# Exploring an antibody interface with a DUF3006 protein

The target is a DUF3006 domain-containing protein from Oscillospiraceae: MIHLSIDRFEGDYAVCENSGGEMSDILICLLPKGIKEGDIVALHDDGHYEFDIAETERRRKEIIDLQNKLFEE

The starting antibody Fv, with heavy (HC) and light (LC) chains each numbered sequentially: VH: QVQLQQSGAELVKPGASVKLSCTPSGFTIKYYLIQWVKQRPEQGLEWIGRISPSSGNTKYDPKFQGKATITADTSSNTAYLQLSSLTSEDTAVYYCASDPGGEIPRGAKDYWGQGTTVTVSS VL: DIEMTQSPSSLGVSVGEKVTMSCKSSQNLLNEENGMSALAWYQQKPGQSPKLLIYWESYRFSGVPDRFTGTGSGTDFTLTISSVKAEDLAVYYCQQFSHYPYTFGAGTKLELK

Folding the sequences together gives this model.
Amino acid sequence: MIHLSIDRFEGDYAVCENSGGEMSDILICLLPKGIKEGDIVALHDDGHYEFDIAETERRRKEIIDLQNKLFEE
Amino acid sequence: QVQLQQSGAELVKPGASVKLSCTPSGFTIKYYLIQWVKQRPEQGLEWIGRISPSSGNTKYDPKFQGKATITADTSSNTAYLQLSSLTSEDTAVYYCASDPGGEIPRGAKDYWGQGTTVTVSS
Amino acid sequence: DIEMTQSPSSLGVSVGEKVTMSCKSSQNLLNEENGMSALAWYQQKPGQSPKLLIYWESYRFSGVPDRFTGTGSGTDFTLTISSVKAEDLAVYYCQQFSHYPYTFGAGTKLELK
Repeated sequence: MIHLSIDRFEGDYAVCENSGGEMSDILICLLPKGIKEGDIVALHDDGHYEFDIAETERRRKEIIDLQNKLFEE
Repeated sequence: QVQLQQSGAELVKPGASVKLSCTPSGFTIKYYLIQWVKQRPEQGLEWIGRISPSSGNTKYDPKFQGKATITADTSSNTAYLQLSSLTSEDTAVYYCASDPGGEIPRGAKDYWGQGTTVTVSS
Repeated sequence: DIEMTQSPSSLGVSVGEKVTMSCKSSQNLLNEENGMSALAWYQQKPGQSPKLLIYWESYRFSGVPDRFTGTGSGTDFTLTISSVKAEDLAVYYCQQFSHYPYTFGAGTKLELK
């Protein structure tokens, strides 16, 4: 299982980043409906994509925690 | 330029085994799905199988069960095709390529290896 | 196994002509999760490796000229070249990647008459 973060949308493609920082272009039509920038999808061994709610929420919490720390200064 | 670099041509005797390699240039193999394809002289394309290098999961055409073994080594960033008990029927060009159902690295223009010629002669 | 039938086996054309070629599958290739058929088209020139032209039925791979168009339904697929150039002389293969094992068609050879 490979995790990809949605960086941005360009035409028919979502530009995605893997955990090693490598970028790829994924057809939006292959992605789960309602996918947005910052969402995490999982690529399974059989080539299908699935929205990863738990990883998406975990990463959003990390960003919020970092933002809160910066505001304390 | 070729983004999947394959090992050099092989001239082998019947009954031997050979192990072919496929190494990406500029990307990390474990994030992508790789297929292997056979082409006999002046013939069409035959799908051998594919691998997910991150998990080691493989699928084969039943015709190649026992003939072909597909592996990957993520530490060396290389996928492999091993062919055993070689016969004249195994004389062909062997390609590694991206699996069209998987992701493709940004900027990829040609995602097929250059092919490795295996010649089995008595 | 899904059988892929390409027609015609060869086709003679003049530069500038519109060309169509057919690929038919023995089973429906539609992926119900994304609404697209798991079908790819490849071009192979003499002495070269295949090159991906079209995947998921109709999407041109990066750098493929817009004169190449893939269309189809769940079992019937067409590759169209709107105005053939000399550089398009090749064998064209379709491949289904819907079910294992993946299977190729036998190819359509495009040649100048």

Every structure and binding effect described here is computed, not measured.

## Round 1: HC T28G/L33S/I104N

Q: What happens when CDR-H1 takes two smaller residues and a CDR-H3 isoleucine turns polar?

A: The calculation disfavors this variant, so the starting design remains the parent sequence. HC T28 originally hydrogen-bonds to target E22 through both backbone and side chain, while HC L33 and I104 only graze the target. Glycine's lack of a hydroxyl may matter, but the variant has no reliable modelled placement to confirm it.

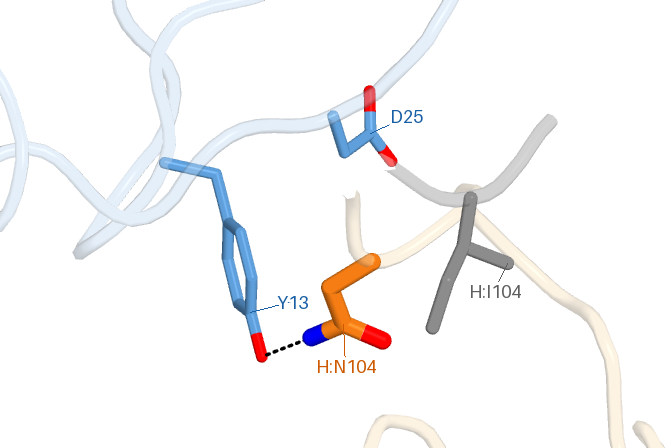
HC I104N near target Y13 and D25, with the old side chain gray, the new one orange and target residues blue. In every panel, a dashed line is a polar contact in that particular model; the description keeps to bonds found in a majority of the models.

## Round 2: HC R106W and LC Y55W/Y59L

Q: How does the design respond to two new tryptophans and a CDR-L2 leucine?

A: Predicted binding is about level, and the parent sequence stays. HC R106 in CDR-H3 forms salt bridges with target E10 and D25 and lies against V15 and M23 through D25. With the replacements, the antibody sits differently: HC W106 meets target R59 and I63, and both LC positions leave target L27. The tie therefore compares different binding arrangements.

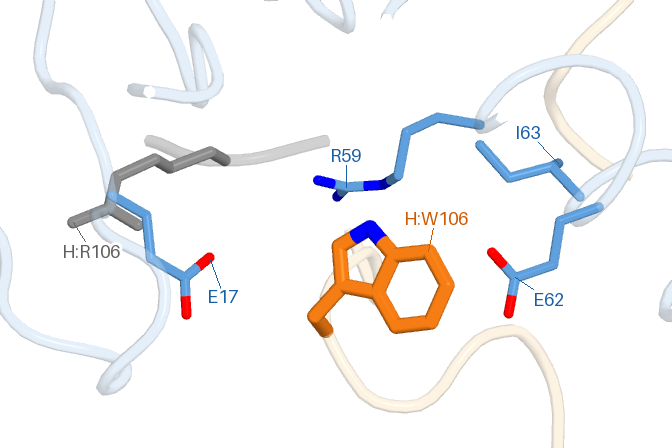
HC R106W with target E17, R59, E62 and I63, the old binder superimposed on the new pose.

## Round 3: HC Y31I and LC Y55F

Q: What comes of exchanging two tyrosines for residues without hydroxyls?

A: The prediction hardly moves, and neither replacement is kept. HC Y31 in CDR-H1 rests on target I2 and N18 and hydrogen-bonds to S19 and the G20 backbone; isoleucine merely brushes target E22. In the framework, LC F55 preserves the packing on target L27. HC E103 gains packing on target S24, perhaps offsetting the losses.

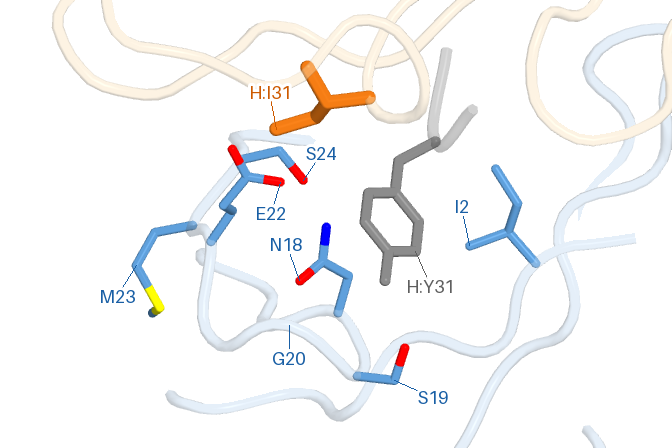
HC Y31I beside target I2, N18, S19, G20 and E22.

## Round 4: HC Y31R and LC Y55L

Q: And if the same positions take arginine and leucine?

A: This pair underperforms in silico. No dependable complex emerges to compare with the tyrosines' contacts at target N18, S19 and L27. Both aromatic rings are gone and a charge is added, and any of these changes could be responsible.

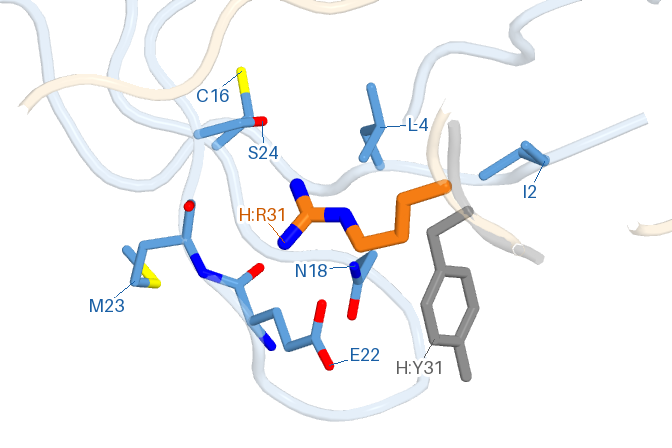
HC Y31R overlaid on the earlier pose, near target I2, N18 and E22.

## Round 5: HC F27N and LC M36V

Q: How do smaller side chains in CDR-H1 and CDR-L1 fare?

A: They come out ahead in the prediction and enter the parent sequence. HC position 27 stays at the fringe of target E22. LC M36 covers target C29 and L30, whereas the compact valine rests on C29 alone. LC Y59 now reaches that cysteine too, and HC E103 packs against target S24. A closer hydrophobic fit is plausible, though neither replacement is tested alone.

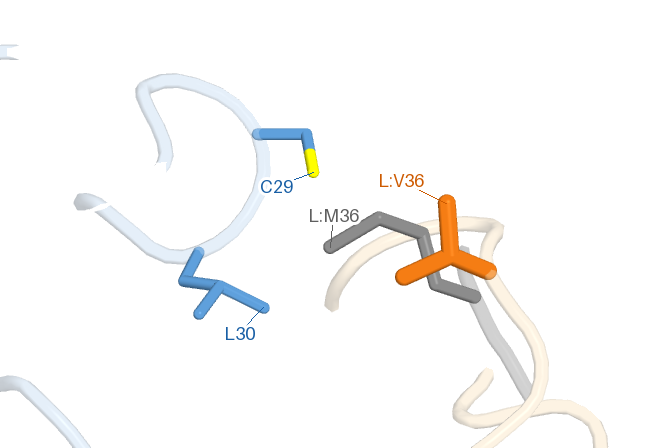
LC M36V beside target C29 and L30.

## Round 6: HC Y32L/R50F

Q: What follows when polar groups in CDR-H1 and CDR-H2 give way to hydrophobic ones?

A: The change is predicted to diminish binding. HC Y32 hydrogen-bonds to target E22, and HC R50 to the backbone of target D45. Leucine only skims target I2, while phenylalanine lies against D45 without a donor group. HC N57 trades packing for a hydrogen bond to that aspartate, apparently too little compensation.

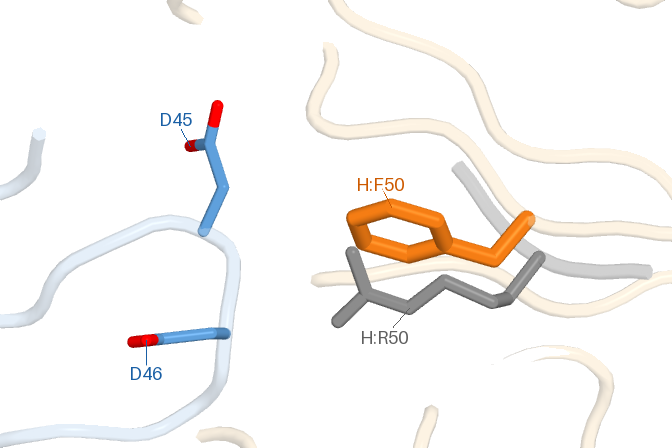
HC R50F next to target D45 and D46.

## Round 7: HC N57Y/P105E and LC V36G

Q: What is the effect of a ring in CDR-H2, an acid in CDR-H3 and a glycine in CDR-L1?

A: The design falls far behind in the prediction and has no trustworthy placement. In the parent sequence, HC N57 leans on target D45, HC P105 lightly touches target M23 and S24, and LC V36 meets target C29. Crowding by tyrosine, a looser loop without proline and lost valine packing are all possible causes.

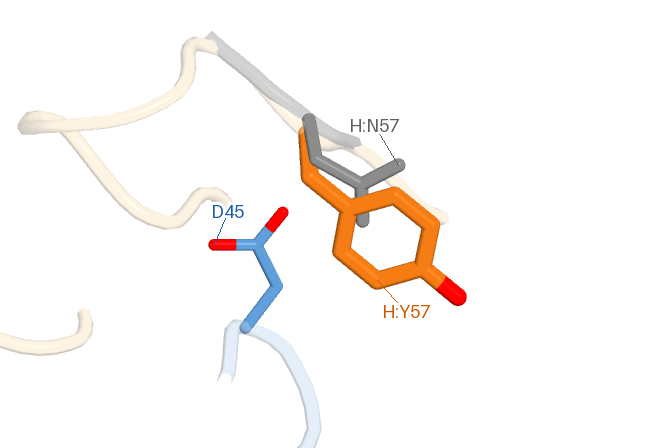
HC N57Y overlaid on the earlier pose, beside target D45.

## Round 8: HC L33I/R106E and LC E33G

Q: How does a CDR-H3 charge reversal play out alongside replacements in CDR-H1 and CDR-L1?

A: It is strongly disfavored by the calculation, which finds no convincing complex. Glutamate at HC 106 would face target E10 and D25, arginine's salt-bridge partners, so repulsion is a reasonable suspect. However, LC E33 also gives up the side chain that hydrogen-bonds to target H48. HC L33 has little contact to lose.

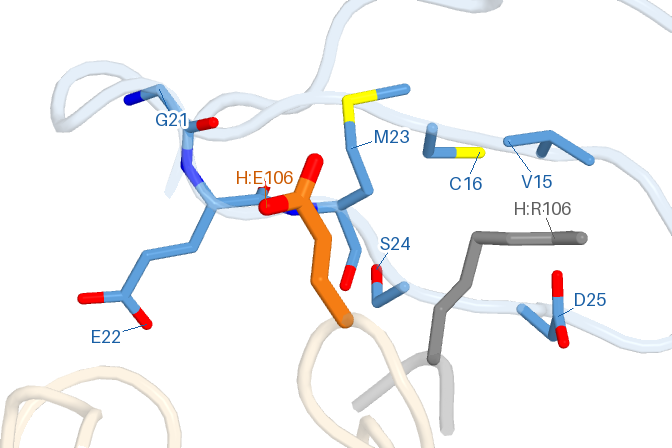
HC R106E superimposed on the earlier pose, near target V15, M23, S24 and D25.

## Round 9: HC S55R and LC Y59S

Q: What if CDR-H2 gains a long side chain while CDR-L2 loses a ring?

A: Predicted binding diminishes sharply, and the antibody's position becomes uncertain. The small HC S55 hydrogen-bonds to target D45, and LC Y59 spans target D12, L27 and C29. Arginine may fit poorly despite its complementary charge, and serine is probably too short to cover the tyrosine's patch.

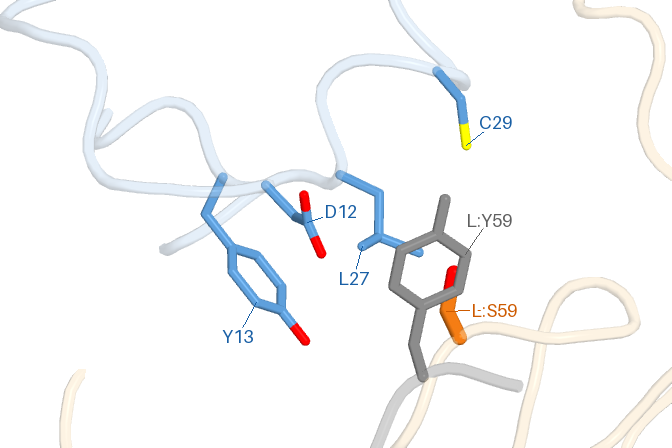
LC Y59S with target D12, Y13, L27 and C29.

## Round 10: LC Y55T/R60V

Q: Where do two short, branched residues in and beside CDR-L2 leave the design?

A: It comes out behind in the prediction. LC Y55 packs against target L27, which threonine scarcely reaches. LC position 60 stays marginal to target Y13, although HC I104 gains packing there. Reduced cover of the hydrophobic leucine seems the likelier cost.

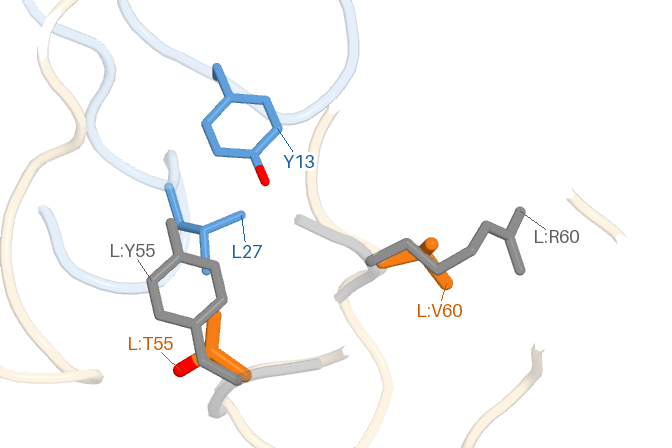
LC Y55T/R60V near target Y13 and L27.

## Round 11: HC Y31N and LC V36I

Q: What results from an amide in CDR-H1 and one more carbon in CDR-L1?

A: The variant underperforms in silico. HC N31 hydrogen-bonds to target N18 and S19 but lacks tyrosine's contacts with I2 and G20. Isoleucine shifts the LC 36 contact from target C29 to L30. Both HC T28 and Y32 lose hydrogen bonds to target E22, suggesting that the disturbance spreads along CDR-H1.

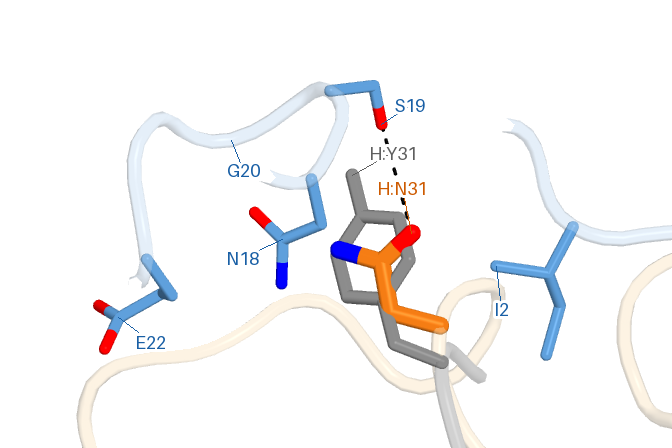
HC Y31N among target I2, N18, S19, G20 and E22.

## Round 12: HC S55E/G101D and LC Y55F

Q: How are acids in CDR-H2 and CDR-H3 received, together with a framework phenylalanine?

A: The combination is disfavored by the calculation. HC E55 hydrogen-bonds to the target M1 backbone, but puts negative charge beside target D45, serine's former partner. HC N57 picks up a bond to that aspartate, and HC D101 sits at the edge of target D46. Since LC F55 still covers target L27, charge repulsion is the more plausible explanation.

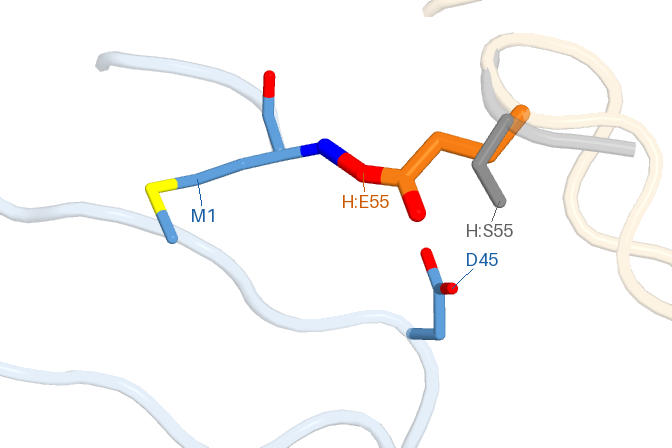
HC S55E with target M1 and D45.

## Round 13: HC G101Q and LC N34G

Q: What happens when CDR-H3 loses a glycine and CDR-L1 gains one?

A: The pair is predicted to boost binding and joins the parent sequence. HC Q101 extends glycine's faint contact with target G47 to D46 and Y49. LC G34 gives up asparagine's packing on target L30, and LC Y59 slips off target C29. A new backbone hydrogen bond from LC E33 to target K33 may help, but the contacts explain the gain only partly.

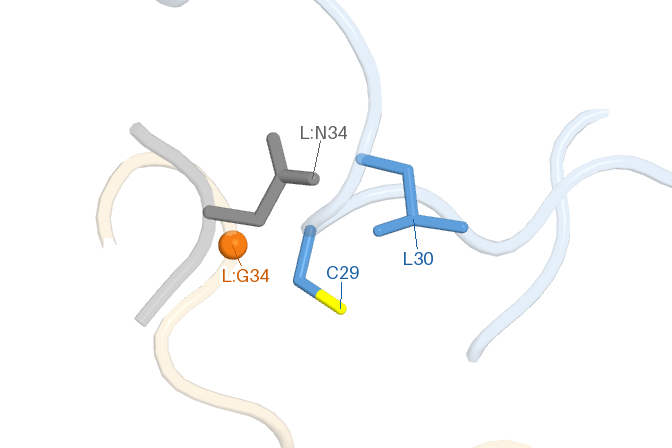
LC N34G beside target C29 and L30.

## Round 14: HC Y32Q and LC Y59R

Q: How do glutamine and arginine compare with the tyrosines they replace in CDR-H1 and CDR-L2?

A: They trail the parent sequence in the prediction. LC R59 keeps the contact with target L27 and turns packing on target D12 into a salt bridge. Yet HC Q32 loses the hydrogen bond to target E22, and LC Y55 no longer rests on target L27. These losses appear to outweigh the new charge pair.

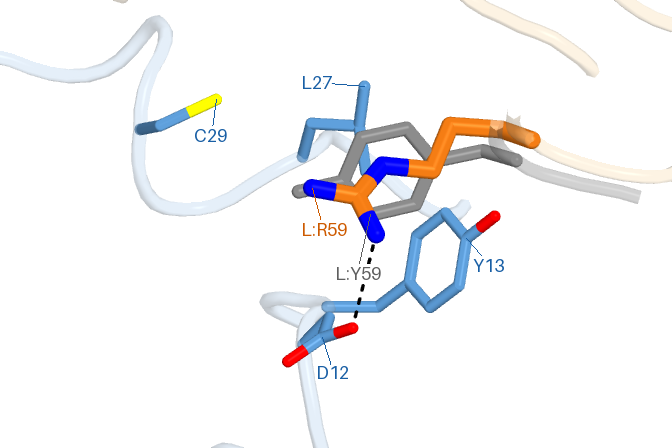
LC Y59R near target D12, Y13, L27 and C29.

## Round 15: HC I104L/R106Y

Q: What do leucine and tyrosine do within CDR-H3?

A: They underperform by a wide margin in silico, leaving no credible bound arrangement. In the parent sequence, HC I104 and R106 pair backbone to backbone with target D25 and M23, respectively. Tyrosine cannot reproduce arginine's salt bridges, and either replacement might unsettle this pairing with the target strand.

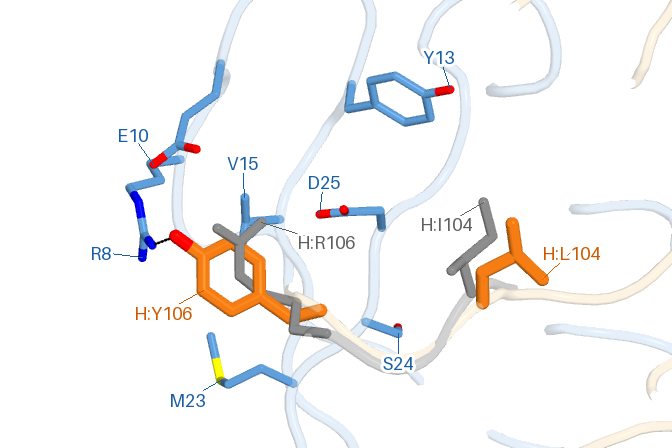
HC I104L/R106Y with target R8, E10, M23 and D25.

## Round 16: HC N27F/E103V and LC R60P

Q: What comes of restoring the CDR-H1 phenylalanine while adding valine to CDR-H3 and proline to CDR-L2?

A: The calculation favors this set, which is carried into the parent sequence. HC E103 lies against target L4 and S24; valine contacts S24, I26 and Y49, largely nonpolar surroundings that may suit it better than a carboxylate. HC Q101 adds a hydrogen bond to the target D46 backbone, while LC Y55 loses its packing on target L27. HC 27 and LC 60 remain peripheral, though they could influence loop shape.

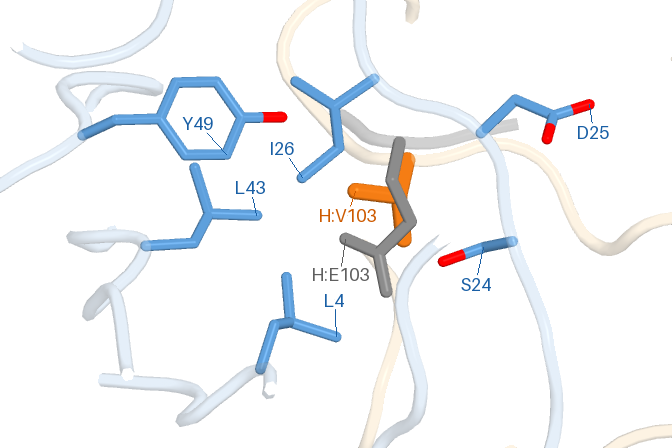
HC E103V among target L4, S24, I26, L43 and Y49.

## Round 17: HC G102L/V103H and LC W56I

Q: How does the design fare with more bulk in CDR-H3 and less in CDR-L2?

A: It comes out far behind in the prediction and is set aside. HC L102 packs against target L43, which glycine only grazes. HC H103 keeps valine's contacts with target S24 and I26, adds L4, and hydrogen-bonds to S24 and Y49. LC I56, like tryptophan, meets target L27 and L30. Despite gains at HC Y31 and LC Y55, hydrogen bonds to target E22, D46 and H48 disappear. Added bulk may displace neighboring loops, but the contacts do not explain so large a drop.

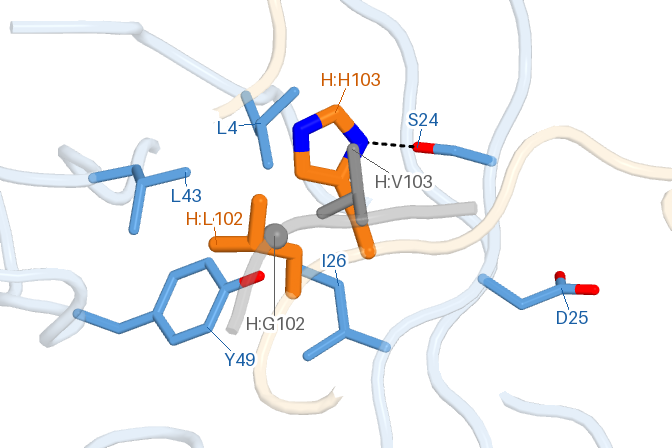
HC G102L/V103H near target L4, S24, I26, L43 and Y49.

## What the predictions favor

The best design overall comes from round 16: VH: QVQLQQSGAELVKPGASVKLSCTPSGFTIKYYLIQWVKQRPEQGLEWIGRISPSSGNTKYDPKFQGKATITADTSSNTAYLQLSSLTSEDTAVYYCASDPQGVIPRGAKDYWGQGTTVTVSS VL: DIEMTQSPSSLGVSVGEKVTMSCKSSQNLLNEEGGVSALAWYQQKPGQSPKLLIYWESYPFSGVPDRFTGTGSGTDFTLTISSVKAEDLAVYYCQQFSHYPYTFGAGTKLELK

It carries HC G101Q/E103V and LC N34G/M36V/R60P and far outperforms the start in silico, with moderate confidence in its modelled interface.

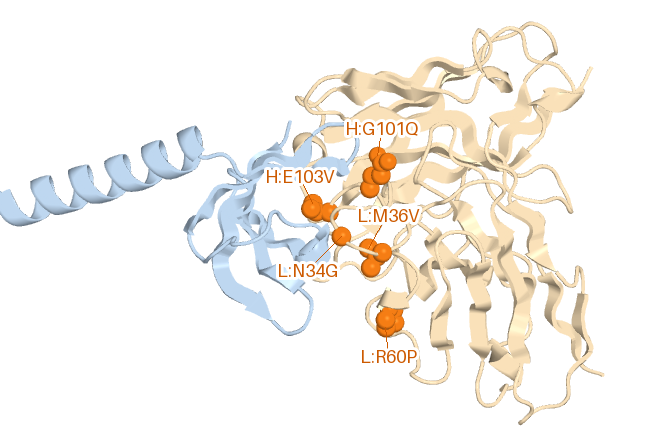
The final complex, with the target pale blue, the binder pale orange and side chains that differ from the start as orange spheres.

The predictions favor a CDR-H3 that follows the target strand from M23 to D25, with backbone bonds from HC I104 and R106 and the arginine bridging target E10 and D25. A compact hydrophobic residue at HC 103 and glutamine at HC 101 belong to favored combinations, though neither is tested alone.

Around this loop, the calculation prefers hydrogen-bond donors: HC T28 and Y32 for target E22, and HC R50, S52 and S55 for target D45. HC Y31 serves target S19 and G20, although isoleucine is tolerated in one pairing. The target patch at L27, C29 and L30 is matched by modest bulk at LC V36 and aromatic LC W56 and Y59, while LC E33 bonds to target H48.

Disfavored combinations suggest what to avoid: acids facing target E10, D25 or D45, loss of the bonds to target E22, bulky residues at HC 55 or 102, and very short side chains at LC 55 or 59. Extra contacts alone do not ensure better predicted binding.